# Editing a minibinder against phosphoribosylglycinamide formyltransferase

The target is phosphoribosylglycinamide formyltransferase: MALHRLRKTCLALPEAEERTTWDAPTFRIRDKIFAMAPGREGPAVWVKAPRGSQAVLIAAAPERFFAPPYVGPKGWVGIRLNAATDWDEVAALVRRSYRLVAPRRLAALVPEEDVSSGRG

The starting binder is: SRDERILSEAKNRMIMLLQELVSSGRLEEMKRVMREVTRQMKAAKSVREQIAILRKAISEVEASQ

Predicted complex (target, then binder):
Amino acid sequence: MALHRLRKTCLALPEAEERTTWDAPTFRIRDKIFAMAPGREGPAVWVKAPRGSQAVLIAAAPERFFAPPYVGPKGWVGIRLNAATDWDEVAALVRRSYRLVAPRRLAALVPEEDVSSGRG
Amino acid sequence: SRDERILSEAKNRMIMLLQELVSSGRLEEMKRVMREVTRQMKAAKSVREQIAILRKAISEVEASQ
């Protein structure tokens, strides 16, 4: 299931912890959320993105990416998860979110990668 | 159901509002609010009561910012 893959992806990051908050799985570093699985409308994950990235991802693949409610205006991006999900892509986006949120020393342990949709 | 969708949306909104508290350096406030909302949600007897709890908490946190 997508949630199992998401857990594996998120919990591989340094000191990452899962905390289910009111039935919504959240993945945190030092209490800060870097990924959340919302309990609404099919499997998805919300991740933080750097400025400008949300618009690029949505324009490139609107069937996979969306602006989540409440935090979309703050640059978070939603990723729809299904059987066709490219988990290398999800992992890269999760790592990027982690780097934006984590303390600098921990972020430095996670490789910086270009987020690429170029597989297709 | 419609009420379950509203509940899920309220939960997501409250979670992300709490994230804003942490990001602004108000970690102890975040912990206090999360503990109190969790306590109230556990005592709630209906989806509608849970929605009301979350809406009140959201309003209170937003007013404090």
């Amino acid at each position: 299931m997508a949630l199992h893959r998401l857990r594996k992806t998120c919990l591989a990051l340094p000191e990452a912890e899962e905390r289910t908050t009111w039935d919504a799985p959240t993945f945190r570093i030092r209490d800060k959320i870097f990924a959340m699985a919302p309990g609404r409308e099919g499997p998805a994950v919300w991740v933080k993105a750097p400025r400008g990235s949300q618009a690029v991802l949505i324009a490139a693949a609107p069937e996979r990416f969306f602006a989540p409610p409440y935090v979309g205006p703050k640059g978070w991006v939603g990723i729809r998860l299904n059987a066709a999900t490219d988990w290398d892509e999800v992992a890269a986006l999760v790592r990027r979110s982690y780097r934006l949120v984590a303390p600098r020393r921990l972020a430095a342990l996670v490789p910086e990668e270009d987020v690429s949709s170029g597989r297709g | 159901s419609r009420d379950e969708r509203i509940l899920s949306e309220a939960k997501n909104r409250m979670i992300m509002l709490l994230q804003e508290l942490v990001s602004s350096g108000r970690l102890e406030e975040m912990k206090r609010v999360m503990r109190e909302v969790t306590r109230q949600m556990k005592a709630a007897k209906s989806v509608r009561e849970q929605i009301a709890i979350l809406r009140k908490a959201i309003s209170e946190v937003e007013a404090s910012q």

Every structure and outcome here reflects a computed view of the interface, not a laboratory measurement.

## E9→Y and N12→W

On the binder's first helix, E9 forms a salt bridge with target R40, and N12 rests against target M36, P38 and W46. Do E9→Y and N12→W leave predicted binding increased, decreased or unchanged?

Decreased, so the starting design remains the incumbent, the best so far. No reliable bound arrangement emerges, leaving no contacts to explain the loss.

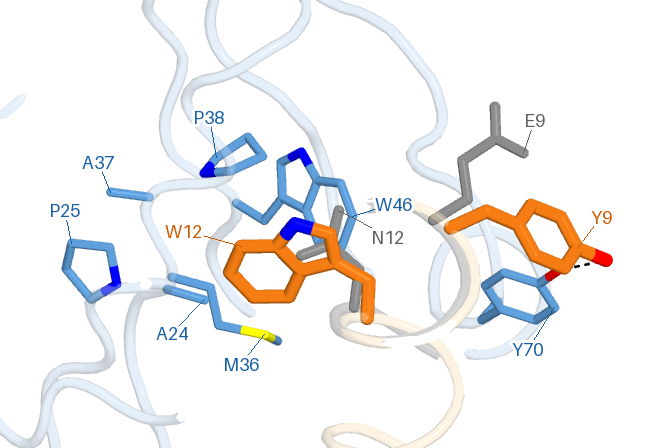
N12→W and E9→Y, with old side chains gray, new ones orange, and target residues including M36, P38 and W46 blue. These views use one predicted model apiece and draw its polar contacts as dashes; only those that persist from model to model count as bonds in the text.

## K11→M and M34→R

Binder K11 pairs with target D23, lies against target W22 and hydrogen-bonds to its backbone. M34, on the binder's second helix, only grazes target R19, T21 and W22. Do K11→M and M34→R improve predicted binding?

No, they make it worse. M11 keeps only the W22 packing, while R34 sits near target R19 and R28. Lost polar bonds and repulsion between positive charges could both contribute.

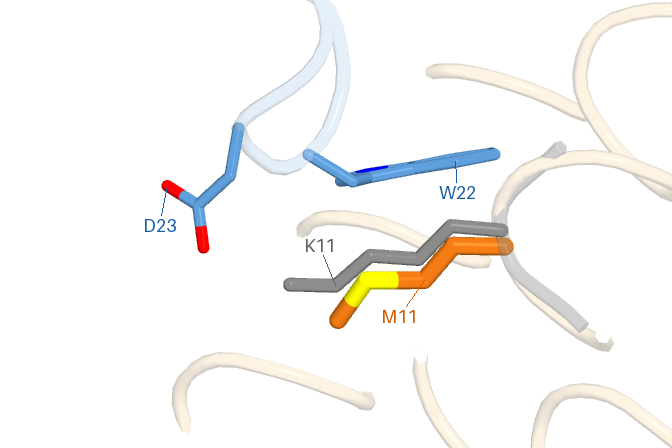
K11→M beside target W22 and D23.

## R13→F and M34→E

Binder R13 leans on target Y70, while M34 skims target R19, T21 and W22. What is the expected effect of R13→F and M34→E?

They are expected to enhance binding greatly, and both enter the incumbent. F13 still meets Y70; E34 forms salt bridges with target R19 and R28 and a hydrogen bond with T21. An acid plausibly suits this basic patch, though the round cannot separate the edits.

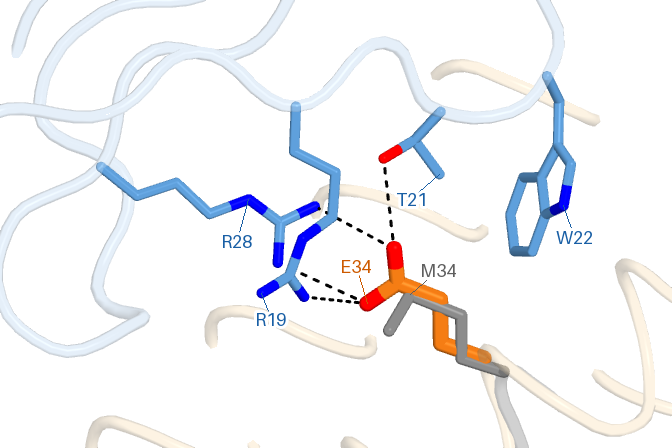
M34→E with target R19, T21, W22 and R28.

## E20→D

Binder E20, on the first helix, touches target K74 and forms a salt bridge with it. After E20→D, is the binder predicted to bind more or less avidly?

Apparently neither, and the incumbent stays. D20 keeps both interactions, suggesting that either acid can reach the lysine.

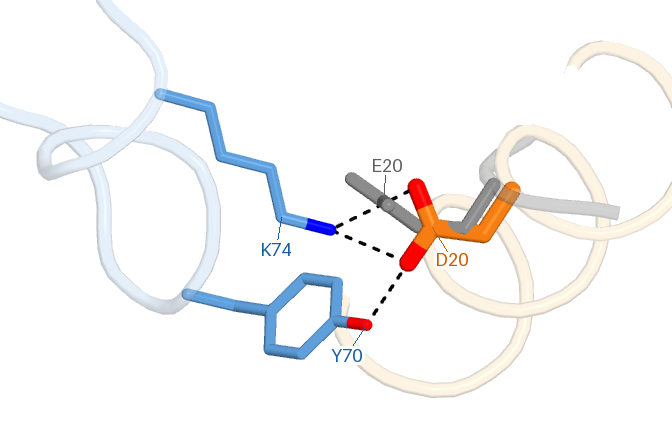
E20→D near target Y70 and K74.

## E20→D and M41→L

Binder E20 pairs with target K74, while M41, on the second helix, has no consistent target partner. How would you classify the effect of E20→D with M41→L?

Predicted binding increases, and both edits carry forward. D20 retains the salt bridge, and L41 settles against target W22. Since E20→D alone is neutral, the gain probably comes from leucine covering more of that aromatic ring.

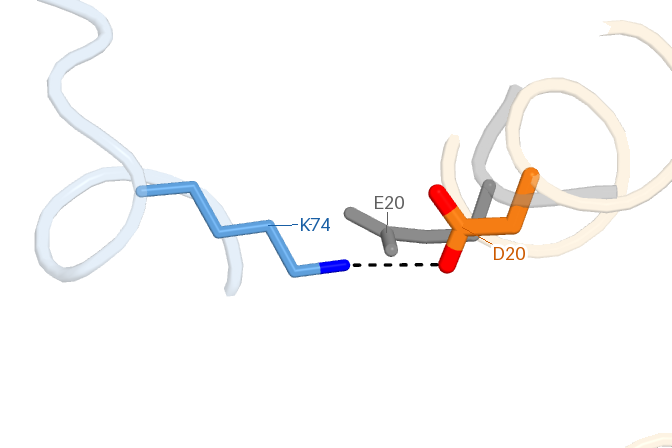
E20→D beside target K74.

## L18→I and T38→F

Binder L18 lies against target W22, and binder T38 hydrogen-bonds to it from the second helix. Do L18→I and T38→F improve binding?

No, the prediction worsens. I18 scarcely reaches W22, and F38 replaces the hydrogen bond with packing. Either loss might loosen the fit around the tryptophan, despite extra contacts at binder E34.

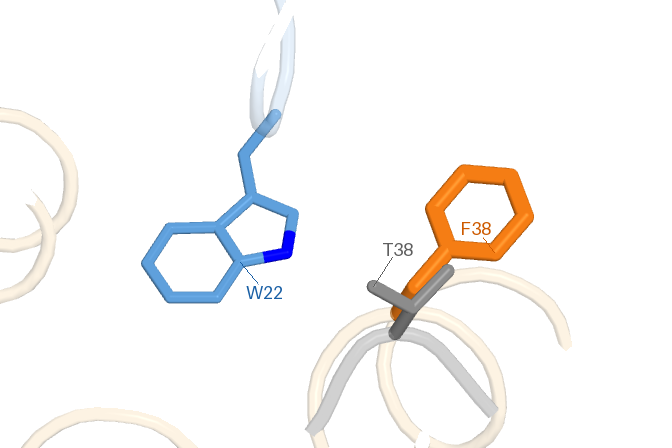
T38→F beside target W22.

## L41→F

Binder L41 sits against target W22. What should we expect from L41→F?

It is expected to diminish binding sharply. F41 still touches W22, and polar contacts appear elsewhere, so the contacts do not explain the drop. Perhaps the larger, rigid ring fits this space poorly.

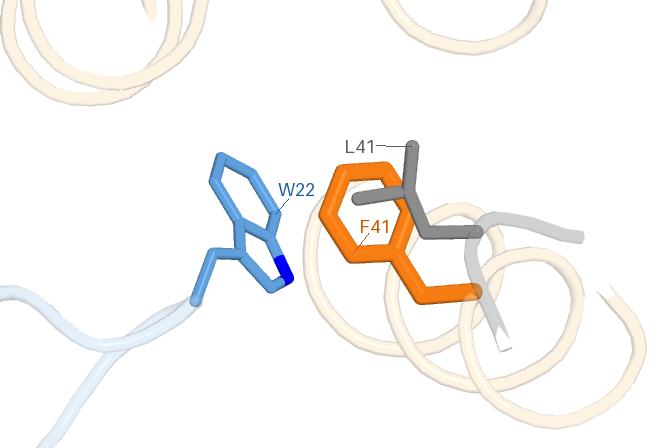
L41→F next to target W22.

## V22→L

Binder V22, on the first helix, meets target D31 and K32. Does V22→L make the modelled binding more or less avid?

Neither, it seems, so valine stays. L22 meets the same partners, while binder L27 loses touch with D31. The extra bulk appears to bring no net benefit.

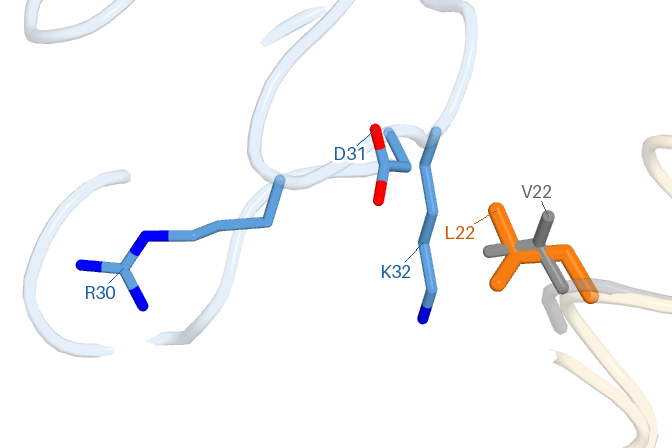
V22→L with target R30, D31 and K32.

## I15→N and E34→N

Binder I15 nestles among target T21, W22 and M36, and binder E34 pairs with target R19. With I15→N and E34→N, does predicted binding rise, fall or hold?

It falls steeply. N15 keeps its neighbors and adds a hydrogen bond to the T21 backbone; N34 trades the salt bridge for contact with W22. Burying a polar group and removing a charge are both plausible costs.

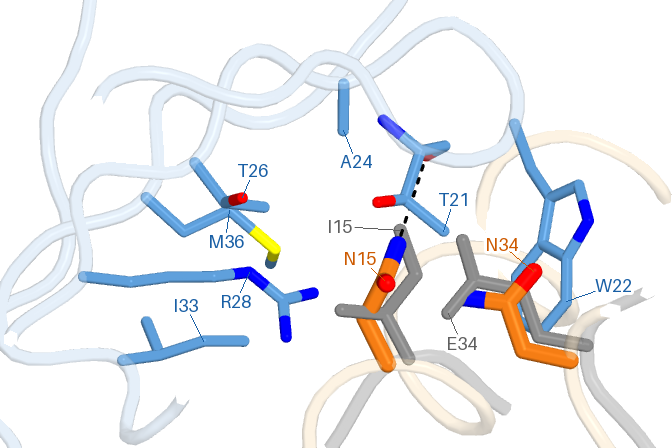
I15→N and E34→N amid target T21, W22, R28 and M36.

## Q19→M

Binder Q19, on the first helix, touches target K32 and I33 and hydrogen-bonds to the I33 backbone. Is Q19→M an improvement?

No, predicted binding is weaker. M19 still touches I33 but loses the hydrogen bond and the K32 contact. An exposed stretch of backbone probably prefers a polar partner, and new salt bridges elsewhere do not compensate.

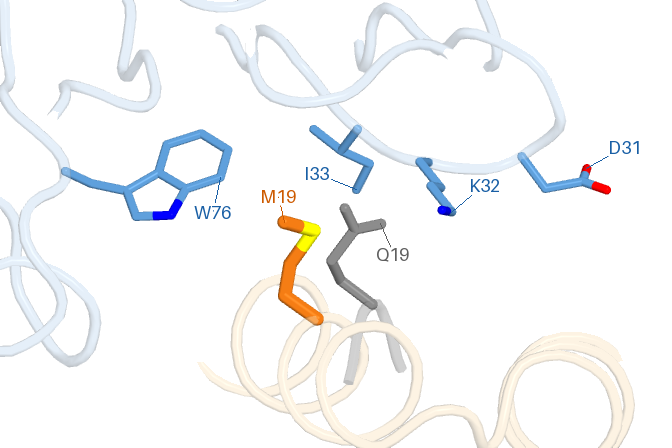
Q19→M near target K32, I33 and W76.

## S8→R and N12→Y

Binder S8 hydrogen-bonds to the backbone of target G39 and touches R40; binder N12 contacts target M36, P38 and W46. What effect is expected from S8→R and N12→Y?

They are expected to diminish binding. Yet R8 gains a salt bridge with target E41, and Y12 takes over the G39 bond and also reaches target A24. These contacts offer no clear reason for the decline.

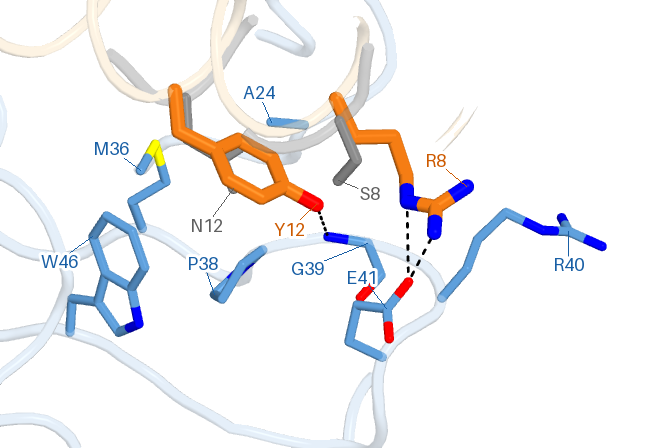
S8→R and N12→Y with target M36, G39, E41 and W46.

## N12→E and F13→M

Binder N12 adjoins target M36, P38 and W46, and binder F13 rests on target Y70. After N12→E and F13→M, does the binder hold on more or less avidly?

Less avidly, by prediction. Both keep their neighbors, and E12 bonds to the target G39 backbone as binder S8 lets go. A charge among nonpolar groups may be costly, though F13→M could share responsibility.

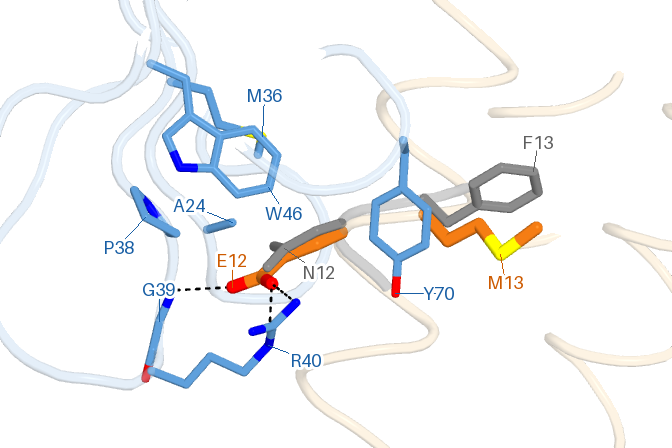
N12→E and F13→M with target M36, G39, W46 and Y70.

## E34→F

Binder E34 forms a salt bridge with target R19. Is predicted binding increased, decreased or unchanged by E34→F?

Greatly decreased. F34 lies against target W22 instead, and the bridge between binder K11 and target D23 also disappears. This lone edit suggests that hydrophobic packing cannot replace negative charge beside the target's arginines.

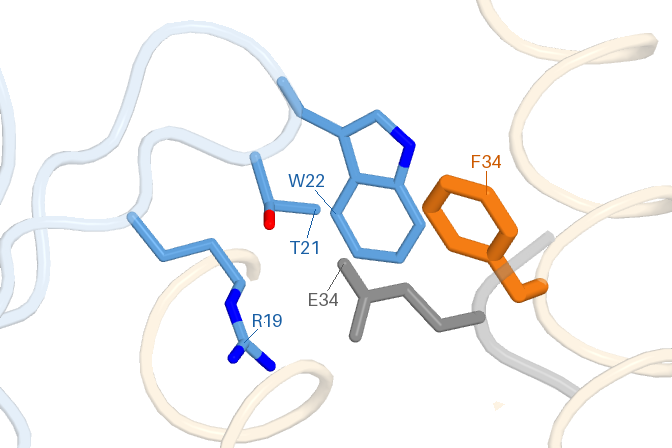
E34→F near target R19, T21 and W22.

## Q19→N

Binder Q19 contacts target K32 and I33, bonding to the latter's backbone. Does Q19→N improve predicted binding?

Yes, and it joins the incumbent. N19 keeps both I33 interactions while giving up K32. The shorter amide may make the same hydrogen bond with less flexibility to lose.

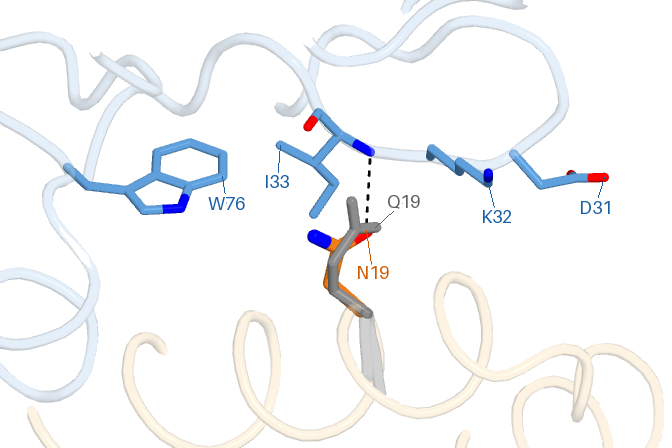
Q19→N beside target K32, I33 and W76.

## R5→K

Binder R5, early in the first helix, only brushes target R40. What is R5→K expected to do?

It is expected to have essentially no effect and is not kept. K5 is equally peripheral, so exchanging positive side chains probably changes little.

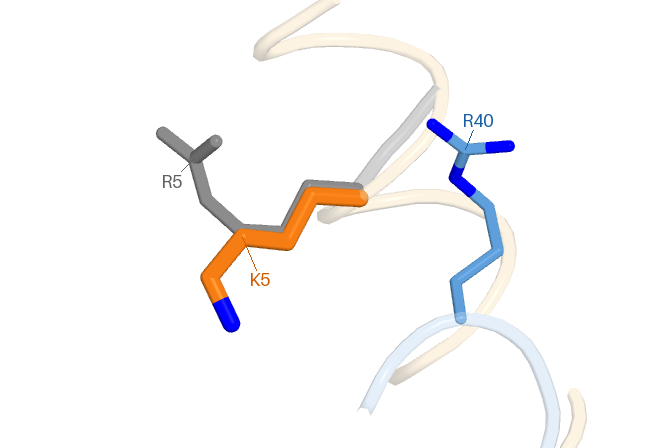
R5→K near target R40.

## L17→A

Binder L17 lies against target Y70. Is binding more or less avid after L17→A?

Modelled binding looks unchanged, and leucine stays. A17 has no lasting target contact, which suggests that this bit of packing is dispensable.

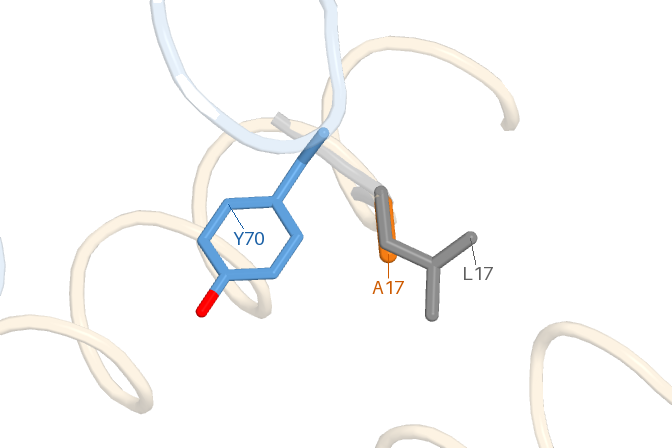
L17→A near target Y70.

## I15→V and M16→R

Midway along the first helix, binder I15 meets target T21, W22 and M36, while binder M16 fits among target M36, W46, Y70, V71 and W76. Do I15→V and M16→R raise, lower or preserve predicted binding?

They lower it drastically, and the binder can no longer be placed with confidence. A charge in that hydrophobic pocket is a likely cause, but the smaller valine may also matter.

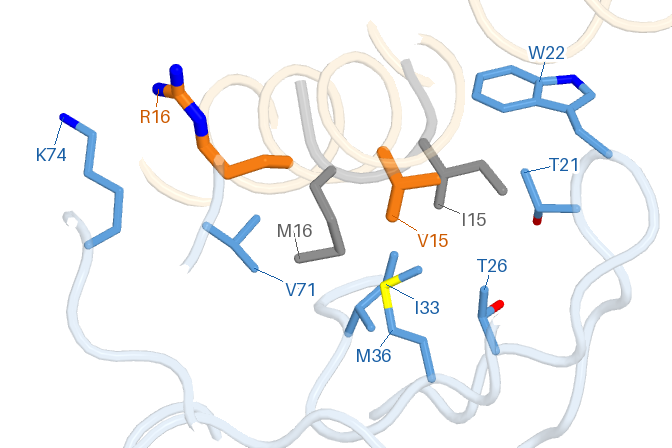
I15→V and M16→R with target T21, W22, M36 and V71.

## S8→Y and F13→Q

Binder S8 bonds to the target G39 backbone and touches R40; binder F13 contacts target Y70. Do S8→Y and F13→Q help?

No, they are predicted to be roughly neutral, and neither is kept. Y8 lies along G39 and R40 without the hydrogen bond, and Q13 still meets Y70. Both positions seem tolerant, unless opposing effects cancel.

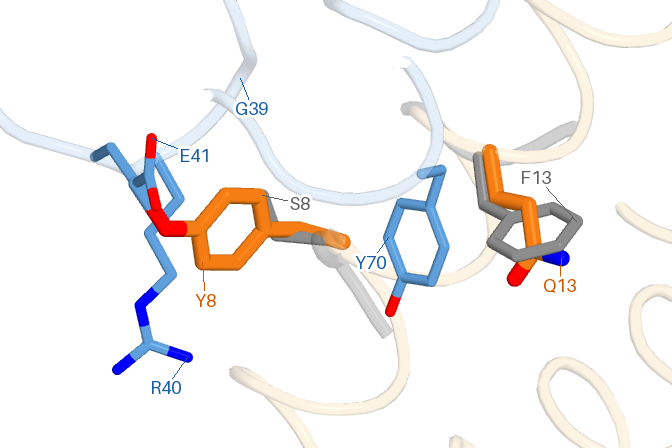
S8→Y and F13→Q with target G39, R40 and Y70.

## R5→N and E34→D

Binder R5 grazes target R40, while binder E34 pairs with target R19 and touches T21. What is the expected effect of R5→N and E34→D?

Binding is expected to stay about the same, so the incumbent stands. N5 hydrogen-bonds to R40, while D34 loses the salt bridge and only skims target T21 and W22. Negative charge may help even without direct pairing, or the new bond may offset a loss.

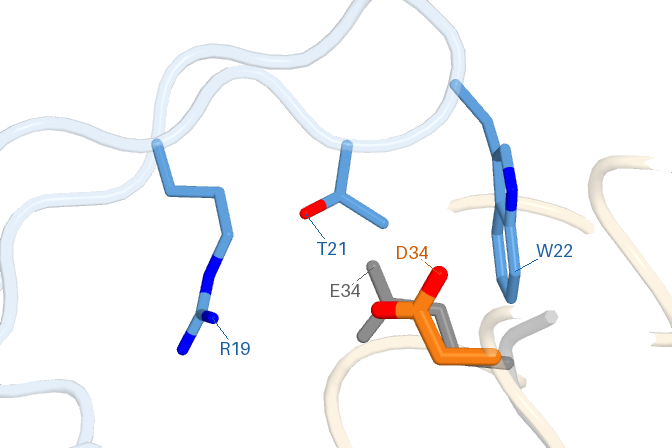
E34→D near target R19, T21 and W22.

## What the target wants

The best design, predicted to bind far better than the start, carries R13→F, Q19→N, E20→D, M34→E and M41→L: SRDERILSEAKNFMIMLLNDLVSSGRLEEMKRVEREVTRQLKAAKSVREQIAILRKAISEVEASQ

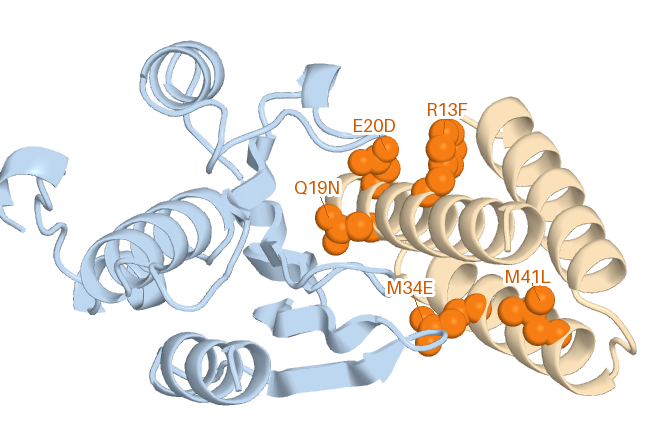
The whole final complex, with the target pale blue, the binder pale orange and side chains that differ from the start as orange spheres.

The predictions favor enclosing target W22 with binder M14, I15, L18, V37, L41 and L54, plus a hydrogen bond from T38. Shape seems to matter here, since position 41 does much better with leucine than phenylalanine. Binder M16 fills the neighboring hydrophobic pocket, and variants that bring polarity to position 15 or 16 fare very poorly, though only paired edits test this.

Around that core, the predictions favor an acid at binder position 34 near target R19 and R28, a short amide at 19 for the target I33 backbone, and either acid at 20 for target K74. More tentatively, they favor keeping binder K11 opposite target D23 and a small, neutral N12. Binder positions 5, 17 and 22, and perhaps 8 and 13, allow some latitude. The changes they most clearly discourage are removing the negative charge at 34, putting an aromatic ring at 41 and giving up the hydrogen bond at 19.